The binder covers a largely hydrophobic surface of VanZ, a teicoplanin resistance protein, here from an unclassified Acidobacteriota bacterium. Aromatic and aliphatic side chains from the target's helices form most of this surface, with a proline-containing loop at one edge and basic residues at another. All structures and binding outcomes here come from computation, not from measurement.

Target sequence: MSSRETPIFDRNFAVLTVAYCGFLFFLSAQSSLPLPQYFSWQDLIEHAAAYFVLGILARKAFPEVPGWVIILFVALYGGSDEIHQYFVPGRTCDILDFAADVTGGTIAVIIHRQLLLRRLARTANKRGVP

Starting binder sequence: EEIFYRIASRFLEILLRLLFRVLRSRFRRRARRHGRHDGRFRRRYRFFQRLRRRFDRMLRRRGEFGPEEMMRRRVRLFRELFALLIAL

Modelled complex:
């Protein structure tokens, strides 16, 4: 009966993804982060990068799930995290931050798909060599 | 601010331990499917082991640096491991 669950998810990556979500929540719960600011739009890049990591981890955790479901997960988590920041003194809830979160997750899904397609093409080429 | 760095470093340590676990599993699966003699596999595995040794040193020396520097070192290691994860 346990093999009925041909795993739709990788348990180790799922645990890693949850732990990473916990880390993101820890960061968002801080009233201010002691991190250097070098330019005015750096926060958008930081959001995109953070949610790119989340997108990759989630994609690897659930390899059989369509990419749009992974993007939906990133959007839901990022949205909930932005709403949480509304209640943190000194933090702001910003639609541009949410857009950056979703962008990062989308890029993650696209990049993961492209890398997978390139691996499949290499494997096909090797089989076609006499 | 010291409390932030200590908690962040603890989180990063947990993330690093989990990341090493998933990468080790990936290397085992790839070795079974594609063989250990692939040059790309061997280069990536040596890099993985170098990162593991760096992580072990970091844990042995955790009292030698302030909390901010410990966090920075763990962030750098996380980035390198994550790049390896993407490559696999």
């Amino acid at each position: 009966m346990s093999s009925r669950e041909t795993p739709i998810f990788d348990r180790n990556f799922a645990v890693l993804t949850v732990a990473y979500c916990g880390f993101l929540f820890f960061l968002s719960a801080q009233s201010s982060l002691p991190l250097p600011q070098y330019f005015s739009w750096q926060d958008l890049i930081e959001h995109a990068a953070a949610y790119f990591v989340l997108g990759i981890l989630a994609r690897k955790a659930f390899p059989e799930v369509p990419g749009w479901v992974i993007i939906l997960f990133v959007a839901l988590y990022g949205g909930s995290d932005e709403i949480h920041q509304y209640f943190v003194p000194g933090r702001t809830c910003d639609i541009l931050d949410f857009a950056a979160d979703v962008t990062g997750g989308t890029i993650a899904v696209i990049i993961h798909r492209q890398l997978l397609l390139r691996r499949l093409a290499r494997t096909a080429n090797k089989r076609g060599v006499p | 601010e010291e409390i932030f760095y200590r908690i962040a470093s603890r989180f990063l340590e947990i993330l690093l331990r989990l990341l090493f676990r998933v990468l080790r599993s990936r290397f085992r699966r790839r070795a079974r499917r594609h063989g250990r003699h692939d040059g790309r596999f061997r280069r990536r595995y040596r890099f993985f082991q170098r990162l593991r040794r760096r992580f072990d040193r970091m844990l042995r020396r955790r009292g030698e640096f302030g909390p901010e520097e410990m966090m920075r070192r763990r962030v750098r290691l996380f980035r390198e491991l994550f790049a390896l994860l993407i490559a696999l």

The binder has three helices. The first lies along the target from Pro34 to Asp10, the third meets the target's Phe52, Val53, Ile56 and Leu57, and the second makes little contact. Every substitution is in the binder, and each mutant is compared with the working design, the best so far.

What does Leu18→Ile/Arg40→Ile/Ala87→Val do?

Prediction: Affinity decreases. In the first helix, Leu18 rests against the target's Val15 and Leu16, whereas Ile18 reaches only Leu16. At the binder's tail, Val87 loses the backbone hydrogen bond to target Arg119. Ile40 removes a positive charge near target Arg122, but the binder's Arg44 comes close instead. Either lost contact could contribute, and the starting design stays.

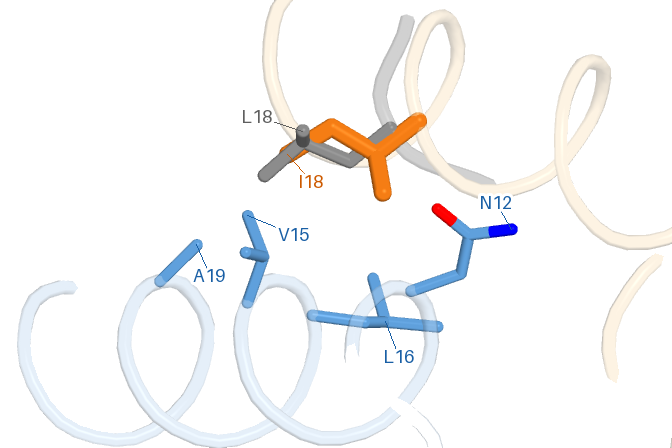
Leu18→Ile beside target Val15 and Leu16, with the old side chain gray, the new one orange and target residues blue. Each close-up shows one of several predicted models, with close polar atoms joined by dashes; some don't hold up in repeat predictions, and the text doesn't count them.

How does Leu15→Gln/Leu19→Arg/Arg40→Tyr fare?

Prediction: Binding is greatly impaired, and the mutant has no reliable placement on the target. Leu15 had nestled against target Ala19, Tyr20 and Phe23, Leu19 had grazed target Leu16, and Arg40 had been near target Arg122. Polar and charged groups probably suit the first helix's oily face poorly, though the three effects cannot be separated.

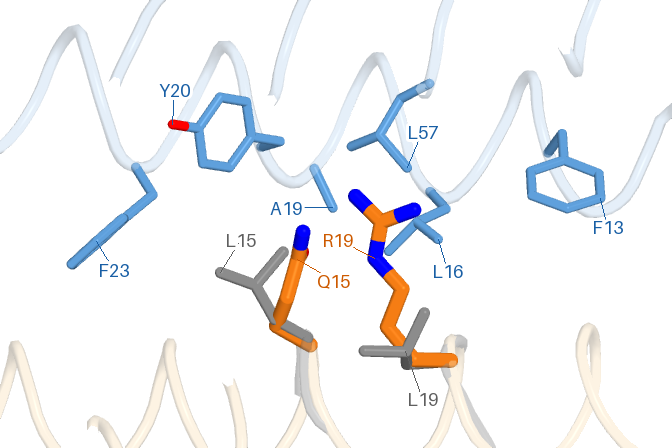
Leu15→Gln/Leu19→Arg overlaid on the working design's pose, near target Leu16, Ala19, Tyr20 and Phe23.

What happens with Val22→Ala?

Prediction: Affinity increases. Valine and alanine both sit against target Asn12 and Phe13, so the contacts do not explain the gain. Alanine favors a helix more than branched valine does, and it may fit this spot more easily. This mutant becomes the working design.

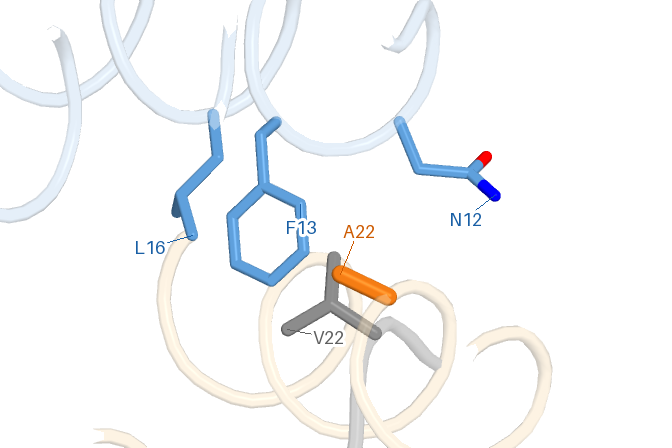
Val22→Ala next to target Asn12, Phe13 and Leu16.

What is the effect of Asp38→Tyr/Phe82→Val/Leu88→Tyr?

Prediction: The combination is harmful. Phe82, in the third helix, spans target Phe52, Val53, Ile56 and Leu57, while the smaller valine touches only Val53. Tyr88 loses a backbone hydrogen bond to target Arg119, and Tyr38 gives up a loop's faint contact with target Lys126. Neighboring binder residues pick up contacts with target Tyr20 and Ile56, apparently too little to compensate. The mutant is set aside.

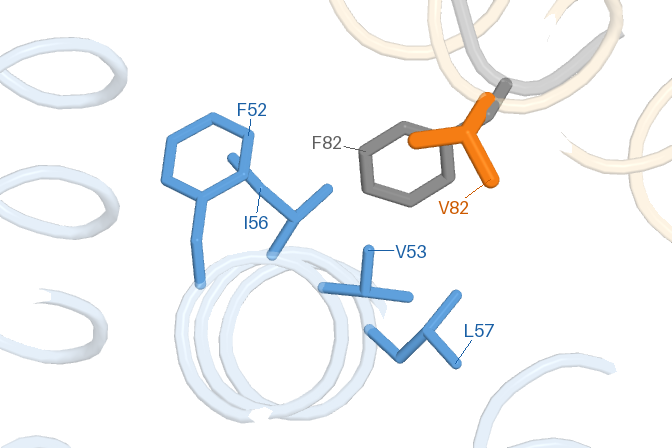
Phe82→Val facing target Phe52, Val53, Ile56 and Leu57.

Does Arg26→Gln change anything?

Prediction: Binding stays about level. In the first helix, Arg26 forms a salt bridge with target Asp10 but also lies near the positive target Lys60. Neutral glutamine only brushes target Phe13 and Lys60, so the lost attraction and the relieved repulsion may cancel. Arginine is retained.

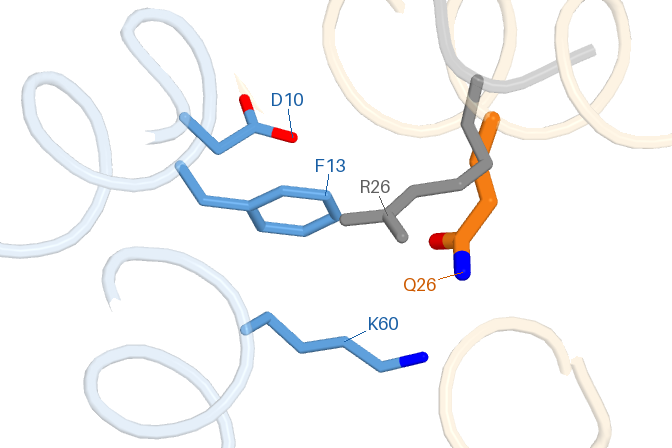
Arg26→Gln among target Asp10, Phe13 and Lys60.

How about Phe11→Arg/Leu15→Ile/Ser25→His?

Prediction: Affinity decreases sharply, and how this mutant would sit on the target is uncertain. Phe11 had lain against target Gly22, Phe23 and Phe26, a nonpolar patch with nothing to balance arginine's charge. That is a plausible cause, but the reshaping of Leu15 beside it, or the larger residue where Ser25 skimmed target Asn12, could also matter.

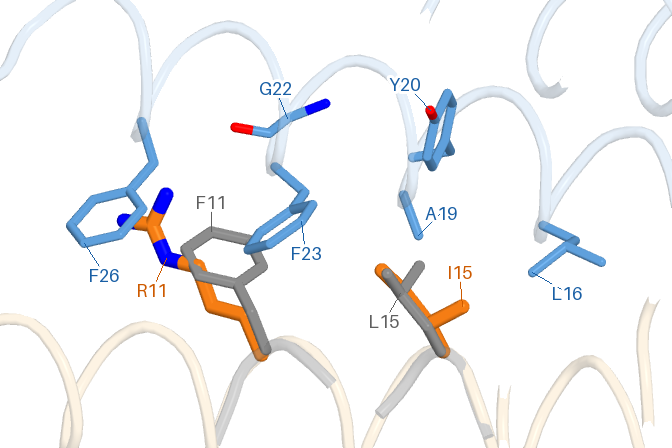
Phe11→Arg/Leu15→Ile overlaid on the working design's pose, near target Ala19, Tyr20, Gly22, Phe23 and Phe26.

What follows from Ala87→Gln?

Prediction: The substitution is harmless. At the end of the third helix, both residues make only glancing contact with target Arg119, which suggests that the side chain has little to do here. Alanine stays.

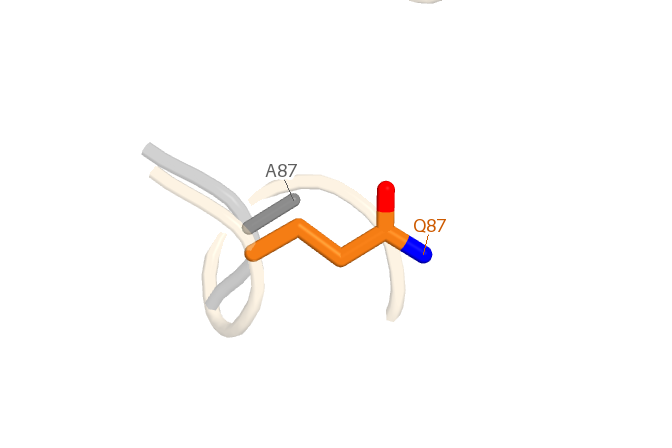
Ala87→Gln, with no target residue near enough to be drawn.

What does Arg44→Asp do?

Prediction: Affinity is essentially unchanged. Arg44, in the second helix, lies near target Arg122, and aspartate removes that pairing of like charges without making a lasting contact of its own. The repulsion is probably weak at this exposed edge. The substitution is not adopted.

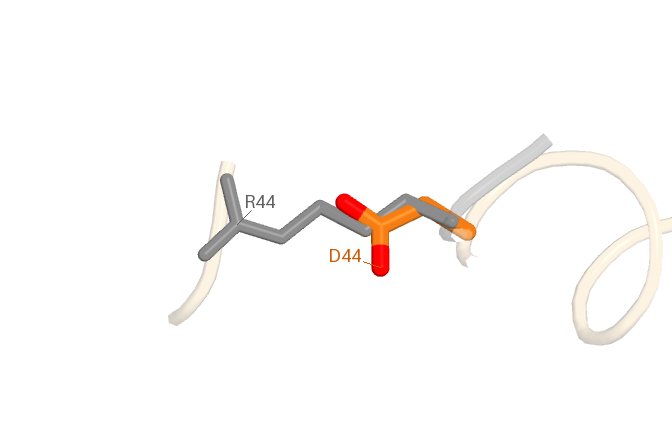
Arg44→Asp, with no target residue within drawing range.

How does Ala8→Ser/Leu85→Phe/Ala87→Leu turn out?

Prediction: It strongly diminishes binding, although contacts are gained. Phe85 keeps leucine's contacts with target Phe13 and Lys60, and adds target Ile56, Leu57 and a backbone hydrogen bond to Lys60. Ser8 brings a hydroxyl close to target Phe23, Phe26 and Leu27, while Leu87 still just grazes target Arg119. The binder's Ala22 loses touch with target Asn12. Crowding at position 85 or polarity at position 8 might be responsible, but the contacts do not settle it.

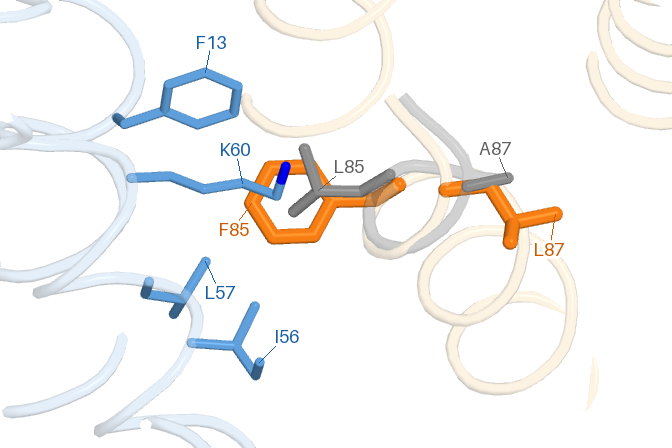
Leu85→Phe/Ala87→Leu with target Phe13, Ile56, Leu57 and Lys60.

What comes of Phe82→Met?

Prediction: Binding is about the same. Methionine loses target Phe52 but still covers Val53, Ile56 and Leu57, and the binder's Phe78 and Ile86 gain contacts with target Tyr20 and Ile56, respectively. A long hydrophobic side chain seems able to stand in for the ring. Phenylalanine remains in the working design.

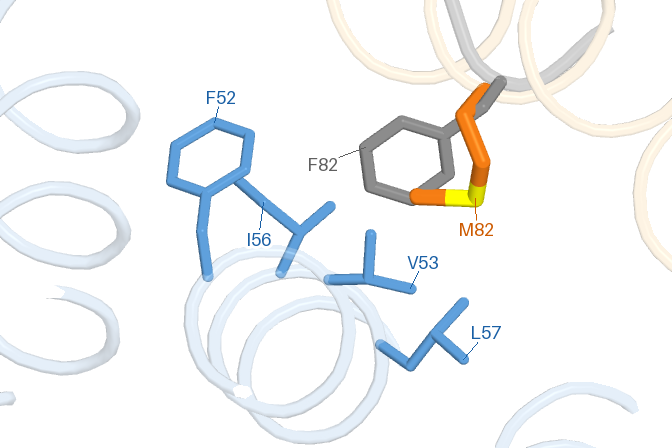
Phe82→Met against target Phe52, Val53, Ile56 and Leu57.

What does Leu15→Gln do by itself?

Prediction: It severely impairs binding. Glutamine still touches target Ala19 and Tyr20, and even forms a hydrogen bond to the Ala19 backbone. However, it loses target Phe23, and the binder's Phe11 loses target Gly22. The new bond probably cannot repay the cost of burying an amide and loosening the hydrophobic packing. This substitution could account for much of the loss in the earlier mutant that contained it.

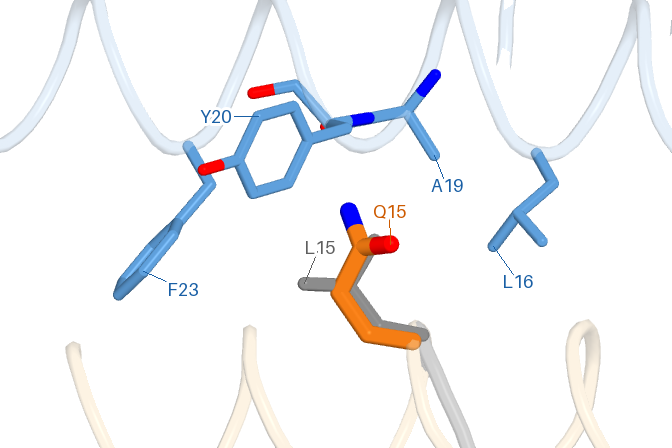
Leu15→Gln beside target Leu16, Ala19, Tyr20 and Phe23.

What is the result of Glu1→Pro/Leu19→Met/Met71→Phe?

Prediction: Together they boost binding. Pro1 meets target Pro34 as glutamate did, and Met19 meets target Leu16 as leucine did. Phe71 lightly touches target Leu35, where methionine had no lasting contact. Elsewhere, the binder's Arg26 settles against target Phe13, and its Leu85 gains target Leu57 and a backbone hydrogen bond to target Lys60, while Phe82 loses Leu57. Small packing adjustments may add up, but no single substitution can be credited. All three enter the working design.

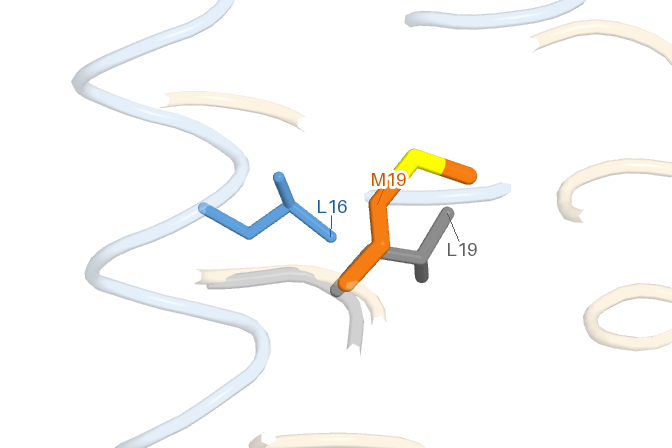
Leu19→Met next to target Leu16.

How does Ala8→Glu fare?

Prediction: Affinity decreases steeply. Alanine only skims target Phe23 and Phe26, whereas glutamate presses against both and against target Leu27, placing a charge among nonpolar groups. The binder also loses its Phe11 contact with target Gly22, its Arg26 contact with target Phe13, and the salt bridge from its Asp38 to target Lys126. Alanine's light contact probably reflects a confined, oily space with little tolerance for a larger, charged residue.

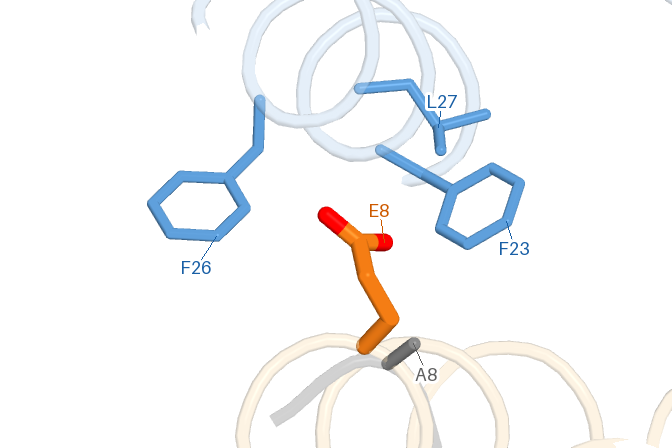
Ala8→Glu facing target Phe23, Phe26 and Leu27.

Does Ile7→Gly make a difference?

Prediction: Affinity hardly moves. Ile7 leans on target Phe26, and glycine leaves only a trace of that contact. The binder's Phe4 and Phe11 also cover that ring, which may make isoleucine dispensable. The working design keeps Ile7.

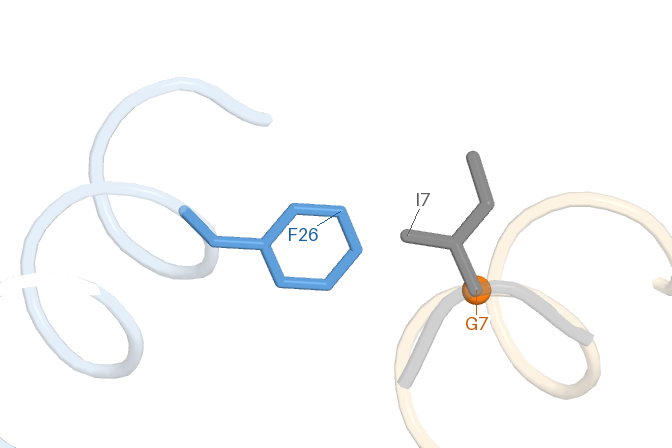
Ile7→Gly beside target Phe26.

What happens with Ile7→Gln/Arg40→Asp/Leu85→Ala?

Prediction: The set is harmless overall. Gln7 still lies against target Phe26, and Asp40 gives up both contact with and repulsion from target Arg122. Ala85 retains target Phe13 and the backbone hydrogen bond to target Lys60. It loses its packing against Lys60 and Leu57, but the binder's Phe82 takes over Leu57. Gains and losses may offset each other, and none of the three is kept.

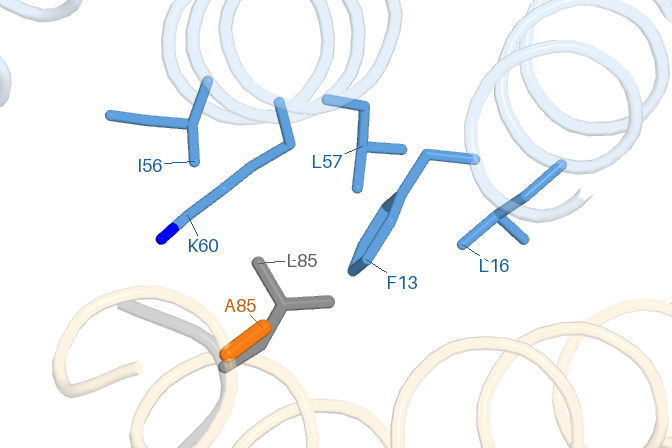
Leu85→Ala near target Phe13, Leu57 and Lys60.

What about Arg30→Glu/Phe82→Trp/Leu88→Thr?

Prediction: Binding neither improves nor declines appreciably. Trp82 adds target Leu57 to the contacts with Phe52, Val53 and Ile56, while the binder's Phe78 loses Val53. Glu30 leaves target Arg119 without forming a salt bridge. Thr88 keeps the backbone hydrogen bond to Arg119 but drops the one to target Lys60. The larger ring appears to fit, at least in this combination, and the working design stands.

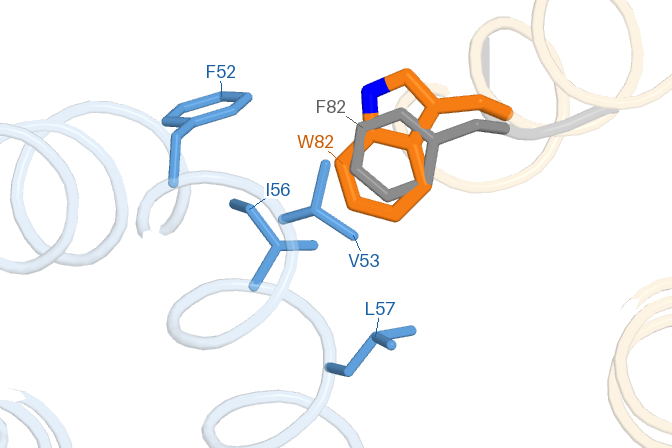
Phe82→Trp against target Phe52, Val53, Ile56 and Leu57.

What is the effect of Gly39→Pro?

Prediction: Affinity remains similar. Neither residue makes lasting target contact from this spot at the start of the second helix. The binder's nearby Asp38 loses its salt bridge with target Lys126, and its Arg40 and Arg44 draw away from target Arg122. These peripheral interactions seem to count for little in sum, and glycine is retained.

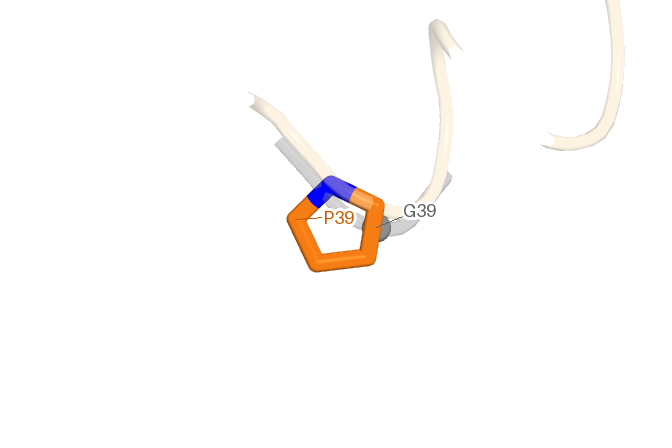
Gly39→Pro, with no target residue close enough to show.

The best design overall carries Glu1→Pro/Leu19→Met/Val22→Ala/Met71→Phe. It is predicted to bind better than the starting design, and its interface is modelled with confidence.

Final binder sequence: PEIFYRIASRFLEILLRLMFRALRSRFRRRARRHGRHDGRFRRRYRFFQRLRRRFDRMLRRRGEFGPEEMFRRRVRLFRELFALLIAL

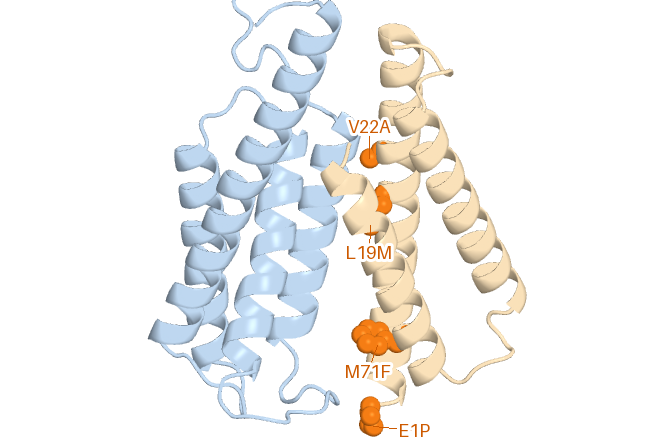
The final complex, with the target pale blue, the binder pale orange and the side chains that differ from the start as orange spheres.

For this target, the predictions favor an unbroken hydrophobic face on the binder's first helix. Phe4, Phe11, Leu12, Leu15 and Leu18 cover the target from Val15 to Pro34, with the clearest evidence for keeping leucine at position 15. Alanine is favored at position 8, beside target Phe23 and Phe26, and at position 22, against target Asn12 and Phe13. Pro1, Met19 and Phe71 are favored as a group.

On the third helix, the predictions favor a large hydrophobic residue at position 82, over target Val53 and Ile56. Phenylalanine and methionine both serve, and tryptophan probably does too. Binder positions 7, 26, 39, 44 and 87 tolerate the single substitutions tried, and reversing charges near target Arg119 and Arg122 brings no predicted gain. Above all, the predictions favor keeping charged or polar side chains out of the hydrophobic center, as at positions 8 and 15, even when they add a contact or a hydrogen bond.